Substitutions in a minibinder against a Pseudoalteromonas antitoxin protein

The target is an antitoxin Xre/MbcA/ParS toxin-binding domain-containing protein from Pseudoalteromonas.

Target sequence: MKSSGVYAFASLMGWDMATVANALGTTSATLSRCKSKSLSSQTSEHAIEVARLSMVGINYFGNIENWNAWLNTAHIQFNSRAPRLVLNSIRGRELIKNVIKQLQYGFTA

Starting binder sequence: DDDLEEELFYLIRLAKKLQKTKDPRERRRLAREFRRRANDFIEDIIEDINNNPNPDPDDRDDEAFLMLVLVYLLIVIVKKLARR

In silico complex, binder last:
Amino acid sequence: MKSSGVYAFASLMGWDMATVANALGTTSATLSRCKSKSLSSQTSEHAIEVARLSMVGINYFGNIENWNAWLNTAHIQFNSRAPRLVLNSIRGRELIKNVIKQLQYGFTA
Amino acid sequence: DDDLEEELFYLIRLAKKLQKTKDPRERRRLAREFRRRANDFIEDIIEDINNNPNPDPDDRDDEAFLMLVLVYLLIVIVKKLARR
Repeated sequence: MKSSGVYAFASLMGWDMATVANALGTTSATLSRCKSKSLSSQTSEHAIEVARLSMVGINYFGNIENWNAWLNTAHIQFNSRAPRLVLNSIRGRELIKNVIKQLQYGFTA
Repeated sequence: DDDLEEELFYLIRLAKKLQKTKDPRERRRLAREFRRRANDFIEDIIEDINNNPNPDPDDRDDEAFLMLVLVYLLIVIVKKLARR
């Protein structure tokens, strides 16, 4: 996968390259070198999954601003850390999905 | 290729312009243009996927799938903006 979709995602979300690189489990230096080159399979999968998760989050929270604010706020379900910190792991993304599902059913976040 | 990438960034710019536009007539015009272009974009990507089948399941075209996810994300965003 070329990195152009990752740059499009970062632009849409208003994330700086360090933030998007951390979410994808890579570095901003790697993303910069890969403008016209293929990303690793793992980084590509992370990008797709973080984008899919963001669709779920924006749909629930109403807009990008609210999604970003939630991602950057400490929550008890995330051991009083921001959910942004767990975006680069499969378990972290599943926890985010599950917490959003609980919010949809009226459970406390 | 480069045409798909350029269109994706154009769709992003349309969504951002809609976010900043206050005139109701212009908001409706922008939302209609976005919707038309987004639908065409989705058709183009789906045709590209169908015309270039992966011989190896492990070599999927992740760029095409990411672009699809991003345009659907943009559609969600624009629908939310159109509420106001």

All structures and outcomes here are computed rather than measured, so each statement about binding is a prediction drawn from a modeled interface.

With the starting binder as the working design, what does L8I+F9W in helix 1 do?

Result: The variant is expected to bind about equally well and is not kept. The larger W9 retains the contacts with target Y7 and A8 and reaches target S11, while I8 only grazes the target A8 that leucine rests against. The gain and loss may offset each other.

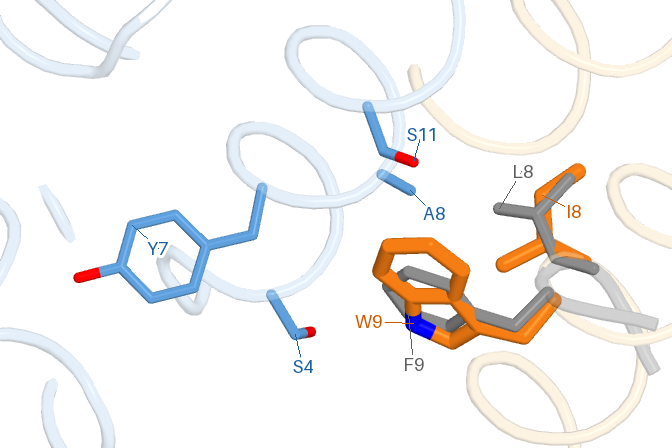
L8I+F9W near target S4, Y7, A8 and S11, with old side chains gray, new ones orange and target residues blue. Only one of the repeated predictions is pictured each time, with dashes for its possible hydrogen bonds; some don't hold up in repeat predictions, and the text doesn't count them.

How does the binder fare with D1S+F65T, at its N-terminus and in helix 3?

Result: It is expected to be a much stronger binder and becomes the working design. T65 settles against target I48, which phenylalanine only brushes, while position 1 makes no lasting target contact in either form. A compact, branched side chain may fit better beside target I48, though neither substitution is tested alone.

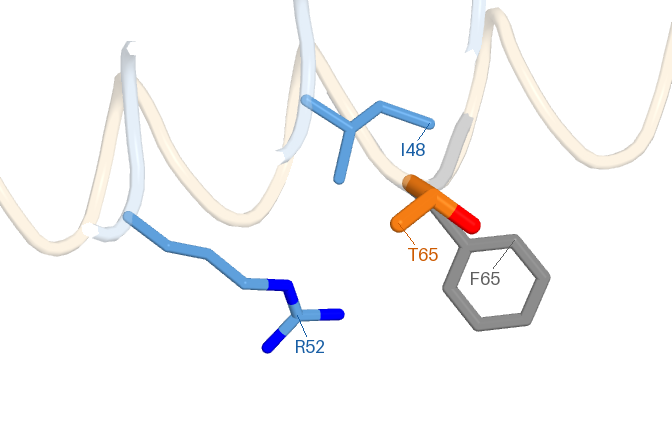
F65T beside target I48 and R52.

What follows from D59V+Y72E, in a loop and helix 3?

Result: This variant is expected to be a stronger binder, and both substitutions are carried forward. V59 gives up aspartate's hydrogen bonds to target S38 and the target M1 backbone, and E72 skims target M55 just as tyrosine does. Binder R60 also comes near the like-charged target R52. These contacts do not explain the improvement.

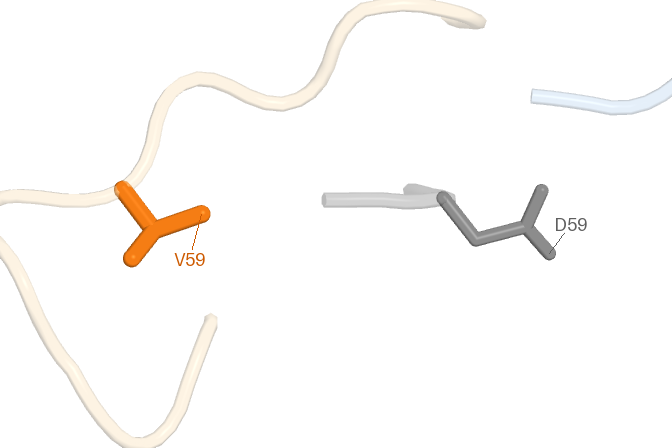
D59V, with the old binder laid onto the new pose and no target residue close enough to draw.

What is the effect of L70A in helix 3?

Result: A much weaker binder is expected, so leucine stays. L70 lies against target F9, whereas the alanine variant cannot be placed on the target with confidence. A methyl group is probably too small to fill this hydrophobic part of the interface.

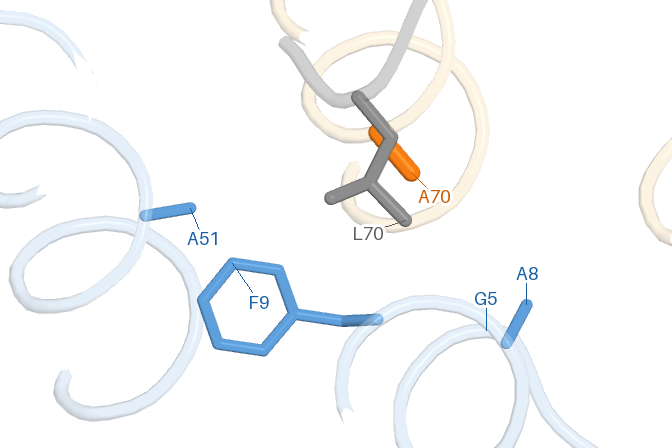
L70A with target G5, A8, F9 and A51.

How does L73D, also in helix 3, compare with the working design?

Result: It is expected to be a much weaker binder and is dropped. Leucine nestles among target L12, S54, M55 and I58. Aspartate keeps only target M55, adding a hydrogen bond to its backbone. That bond probably cannot repay the lost packing and the cost of placing a charge in a largely nonpolar patch.

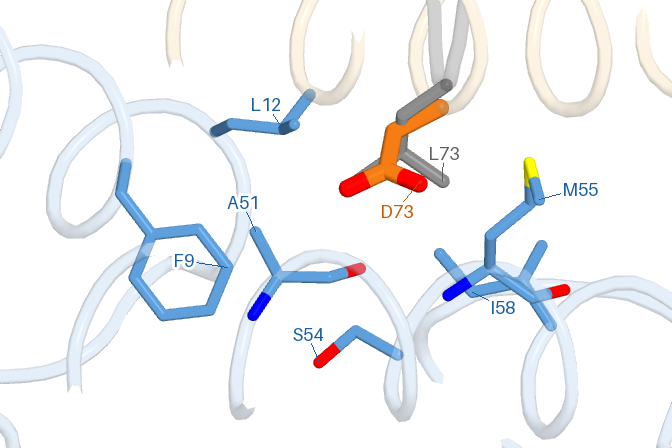
L73D with target F9, L12, A51, S54, M55 and I58.

What happens with F9M+L73I, in helices 1 and 3?

Result: Predicted binding is essentially unchanged, and the working design stands. M9 touches target A8 but loses target Y7, and I73 holds target L12 and M55 but loses target S54 and I58. Both positions seem to tolerate these hydrophobic replacements, perhaps helped by new contacts from binder V76 and K80 to target N59.

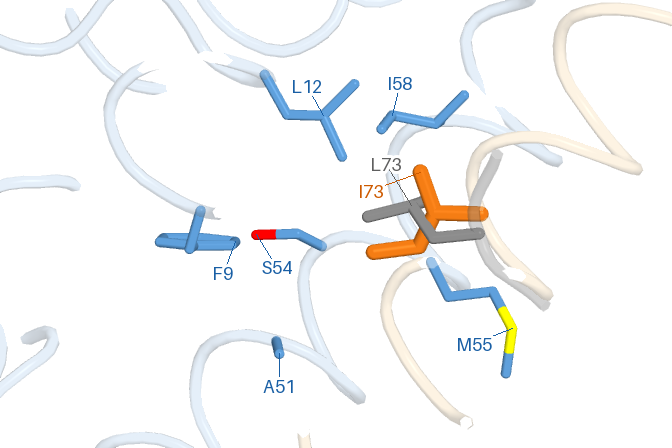
L73I with target F9, L12, A51, S54, M55 and I58.

Where does K16R+I77G, in the same helices, leave the binder?

Result: The variant is expected to be a far weaker binder and is set aside. R16 keeps lysine's hydrogen bond to the target S11 backbone but loses the bond to its side chain. G77 abandons isoleucine's contacts with target L12, I58 and I64. Glycine removes hydrophobic surface and tends to destabilize helices, making it a plausible cause, though K16R may contribute.

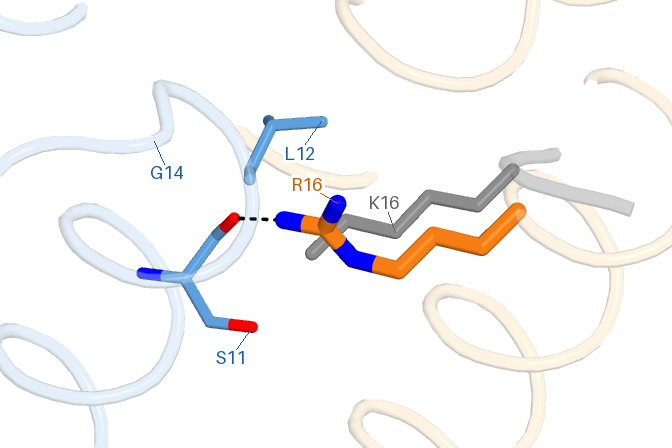
K16R near target S11, L12 and G14.

What comes of E5A+E63R, replacing glutamates in helices 1 and 3?

Result: The prediction is a much weaker binder, so neither substitution is kept. E5 touches and hydrogen-bonds to target S4, which alanine hardly reaches. R63 lies against target M1 as glutamate does, but with the opposite charge. Either the shortened side chain or the charge reversal could be responsible, or both.

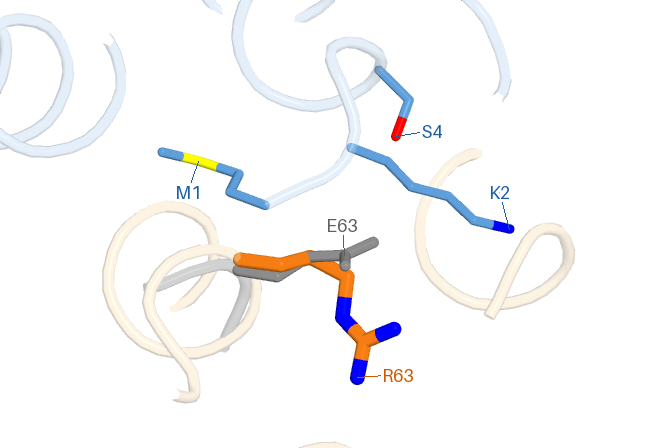
E63R near target M1, K2 and S4.

How does I12V+A64L, in helices 1 and 3, affect the design?

Result: It is expected to be a weaker binder and is not adopted. I12 spans target A8 and L12, while the shorter valine reaches only the latter. Position 64 has no persistent target contact before or after. Reduced packing at position 12 is a reasonable inference, although an indirect effect of A64L is possible.

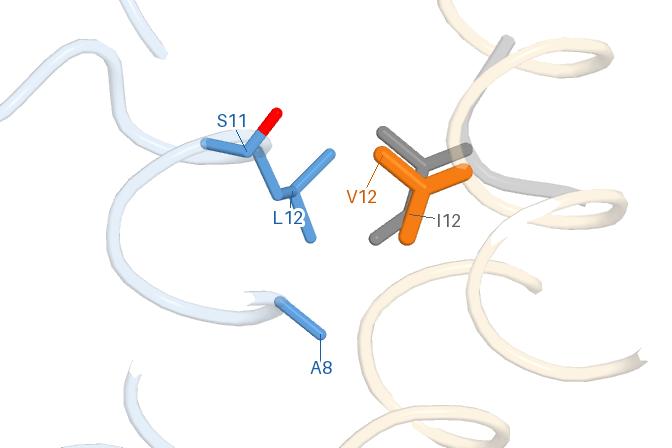
I12V with target A8, S11 and L12.

What does E63D+K80H, toward opposite ends of helix 3, do?

Result: A comparable binder is expected, and the working design is retained. D63 hydrogen-bonds to the backbone of target M1, replacing glutamate's packing against that residue. H80 stays against target I58 and G62, like lysine, and hydrogen-bonds to target N59 and the G62 backbone. The new bonds may be offset by helix 1 losing packing against target S4, Y7 and A8.

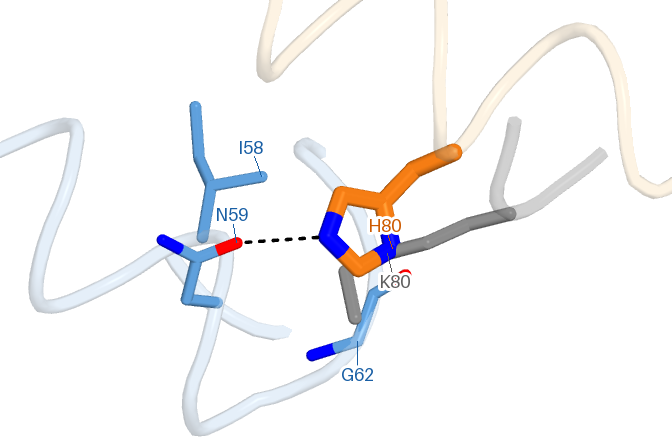
K80H with target I58, N59 and G62.

How does F9I+V76Q, in helices 1 and 3, turn out?

Result: This pair is expected to give a weaker binder and is discarded. I9 loses phenylalanine's hold on target Y7 and A8. Where valine lightly touches target M55, I58 and N59, Q76 leans on N59 and hydrogen-bonds to the M55 backbone. The loss at position 9 may outweigh those additions, but the effects are not separated.

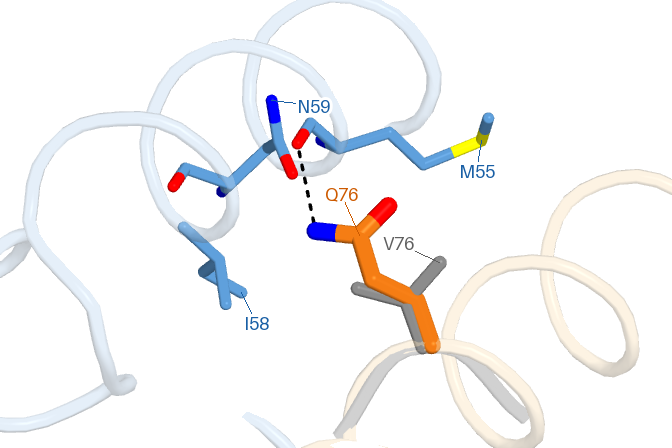
V76Q with target M55, I58 and N59.

What is the outcome of E63Y in helix 3?

Result: The variant is expected to be a weaker binder, so glutamate remains. Tyrosine keeps the contact with target M1, adds target K2 and hydrogen-bonds to target S4, while binder D62 loses target M1 and binder I77 loses target I64. Together with the aspartate and arginine variants, this suggests that negative charge matters more here than added contact, perhaps because target K2 and the target's N-terminus are nearby.

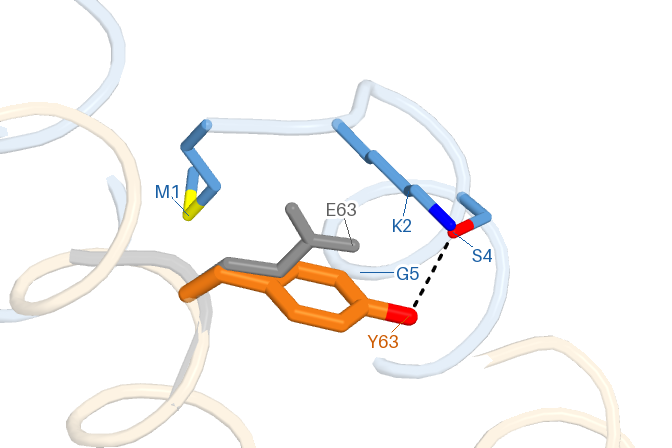
E63Y with target M1, K2, S4 and G5.

What happens when helix 3 carries E63K+K80Y?

Result: A far weaker binder is expected, and the pair is rejected. In the working design, E63 meets target M1 and K80 meets target I58, N59 and G62. The variant has no reliable modeled placement, so its contacts are unknown. The outcome fits a preference for an acid at position 63, though the bulky Y80 may share the blame.

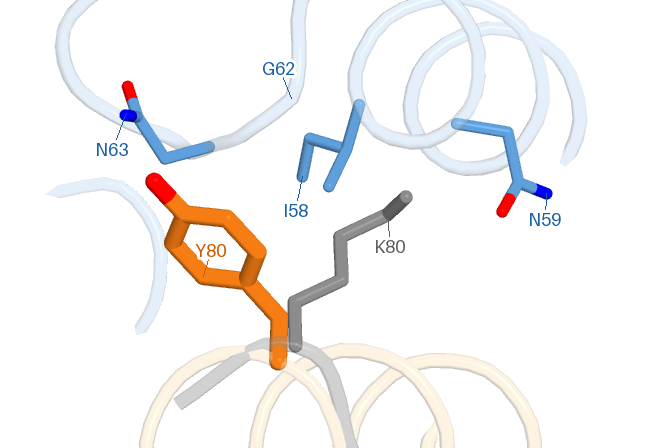
K80Y near target I58, N59, G62 and N63, with the variant laid onto the earlier design's pose.

How does the design respond to E5M in helix 1?

Result: It is expected to be a stronger binder and becomes the working design. Methionine gives up glutamate's hydrogen bond to target S4 but lies across both S4 and G5. Elsewhere, binder I12 gains target S11 and binder L70 gains target A8 and L12, while binder E63 loses target M1 and binder I77 loses target L12. A long, flexible, nonpolar side chain probably covers the small residues of this target helix better than a charged one.

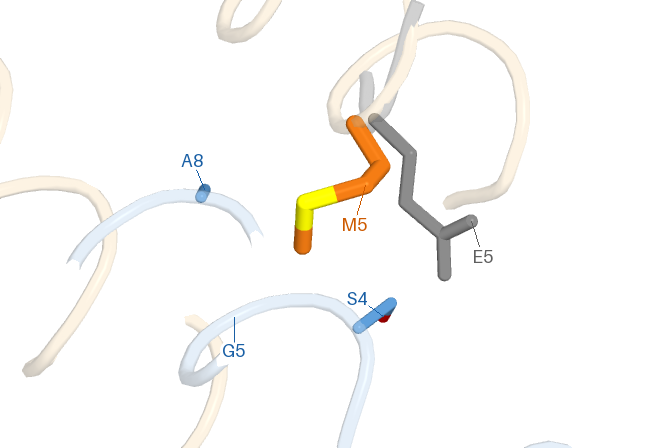
E5M with target S4, G5 and A8.

What does L74M+R84Q, in helix 3 and at the C-terminus, do?

Result: Expected binding stays about level, and the variant is not kept. M74 rests on target L12 as leucine does, and neither residue at position 84 steadily engages the target. Methionine appears to be an adequate hydrophobic substitute here.

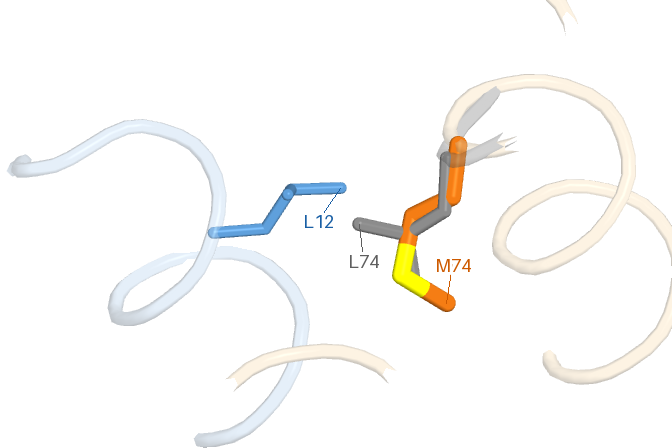
L74M beside target L12.

What follows from D48A+V59D, which alters helix 2 and restores a loop aspartate?

Result: The variant is expected to be neither a stronger nor a weaker binder, so the working design holds. Unlike valine, D59 hydrogen-bonds to the target M1 backbone, but binder Q19 loses a hydrogen bond to target E65. Position 48 stays out of the interface. The outcome casts doubt on D59V as the source of the earlier gain from D59V+Y72E.

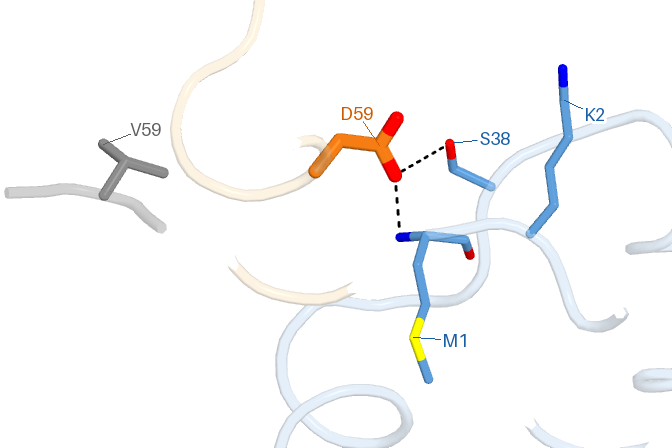
V59D near target M1, K2 and S38, with the old binder laid onto the new pose.

What is the effect of D58K, a charge reversal in the same loop?

Result: No real change in binding is predicted, and D58 is retained. Neither side chain has a lasting contact with the target, which probably explains why charge matters little here.

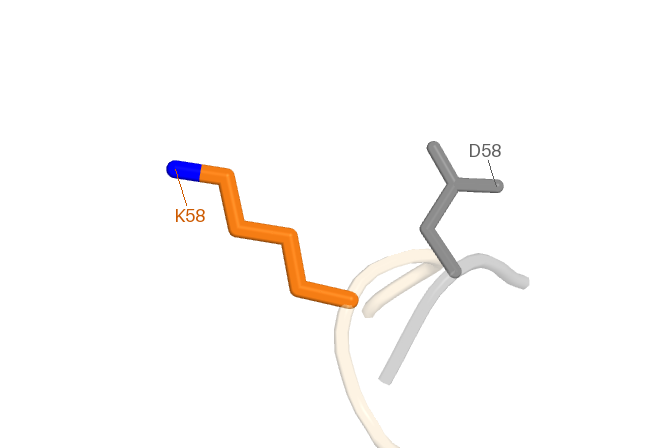
D58K, with no target residue close enough to draw.

How does R60Y+L73F, in that loop and helix 3, fare?

Result: It is expected to be a much weaker binder and is dropped. Position 60 stays clear of the interface. F73 keeps leucine's contacts with target L12, S54, M55 and I58 and extends to target M13 and I64, but binder I12, D62 and L66 lose target S11, M1 and A47, respectively. The ring may be too bulky to let the rest of the binder seat well, although R60Y cannot be ruled out.

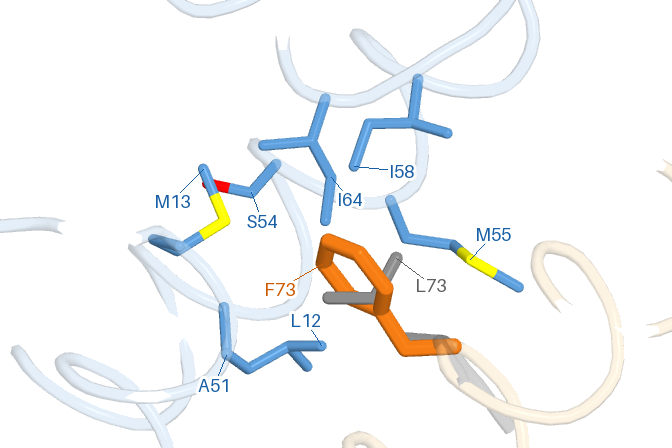
L73F with target L12, M13, A51, S54, M55, I58 and I64.

What comes of Q19N+T65I, in helices 1 and 3?

Result: A binder of similar strength is expected, and the working design stays. The shorter N19 only grazes target E65, losing glutamine's hydrogen bond, while binder I65 sits against target I48 as threonine does. Branched shape may therefore matter more than the hydroxyl at binder position 65.

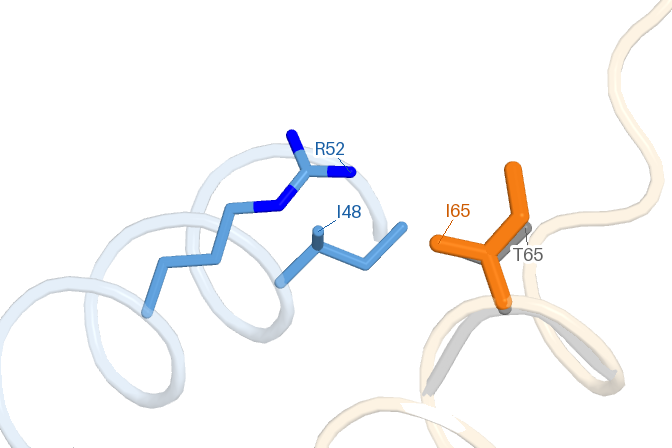
T65I beside target I48 and R52.

The best design overall carries D1S+E5M+D59V+F65T+Y72E. It is expected to be a much stronger binder than the starting design, and its interface is predicted with confidence.

Final binder sequence: SDDLMEELFYLIRLAKKLQKTKDPRERRRLAREFRRRANDFIEDIIEDINNNPNPDPDVRDDEATLMLVLVELLIVIVKKLARR

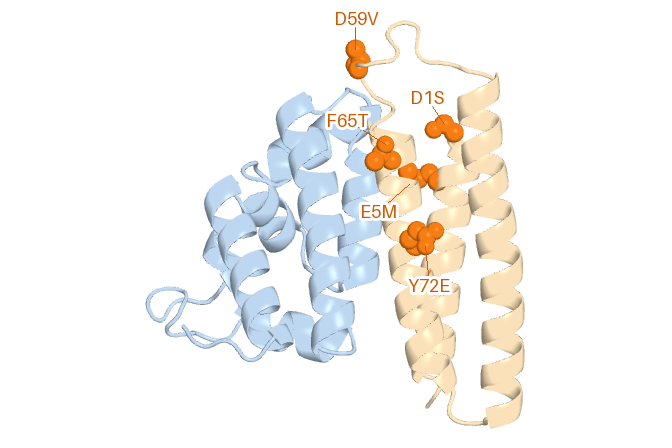
The whole final complex, with the target pale blue, the binder pale orange and side chains that differ from the start as orange spheres.

The predictions favor a hydrophobic face on binder helix 3, with L66 against target M1, G5, A47 and I48, and V69 against target A51 and R52. Position 70 favors leucine over alanine against target A8, F9 and L12. Position 73 suits leucine or isoleucine between target L12 and M55, and position 74 accepts leucine or methionine. Paired substitutions suggest keeping isoleucine at 77, against target I58 and I64, and a compact branched residue at 65, beside target I48.

On helix 1, the predictions favor methionine at 5 over target S4 and G5 and, less certainly, phenylalanine, tryptophan or methionine at 9 and isoleucine at 12, both against target A8. Polar binder residues complete the interface: K16 hydrogen-bonds to target S11, lysine or histidine at 80 lies by target I58 and G62, and an acid appears preferable at 63, near the target's N-terminus.

The clearest things to avoid are alanine at binder position 70, aspartate at 73 and tyrosine at 63. Glycine at 77, phenylalanine at 73 and a positive charge at 63 are also suspect, though each is seen only alongside another substitution. Extra contacts or hydrogen bonds do not reliably improve predicted binding, which seems to depend more on well-fitting nonpolar side chains.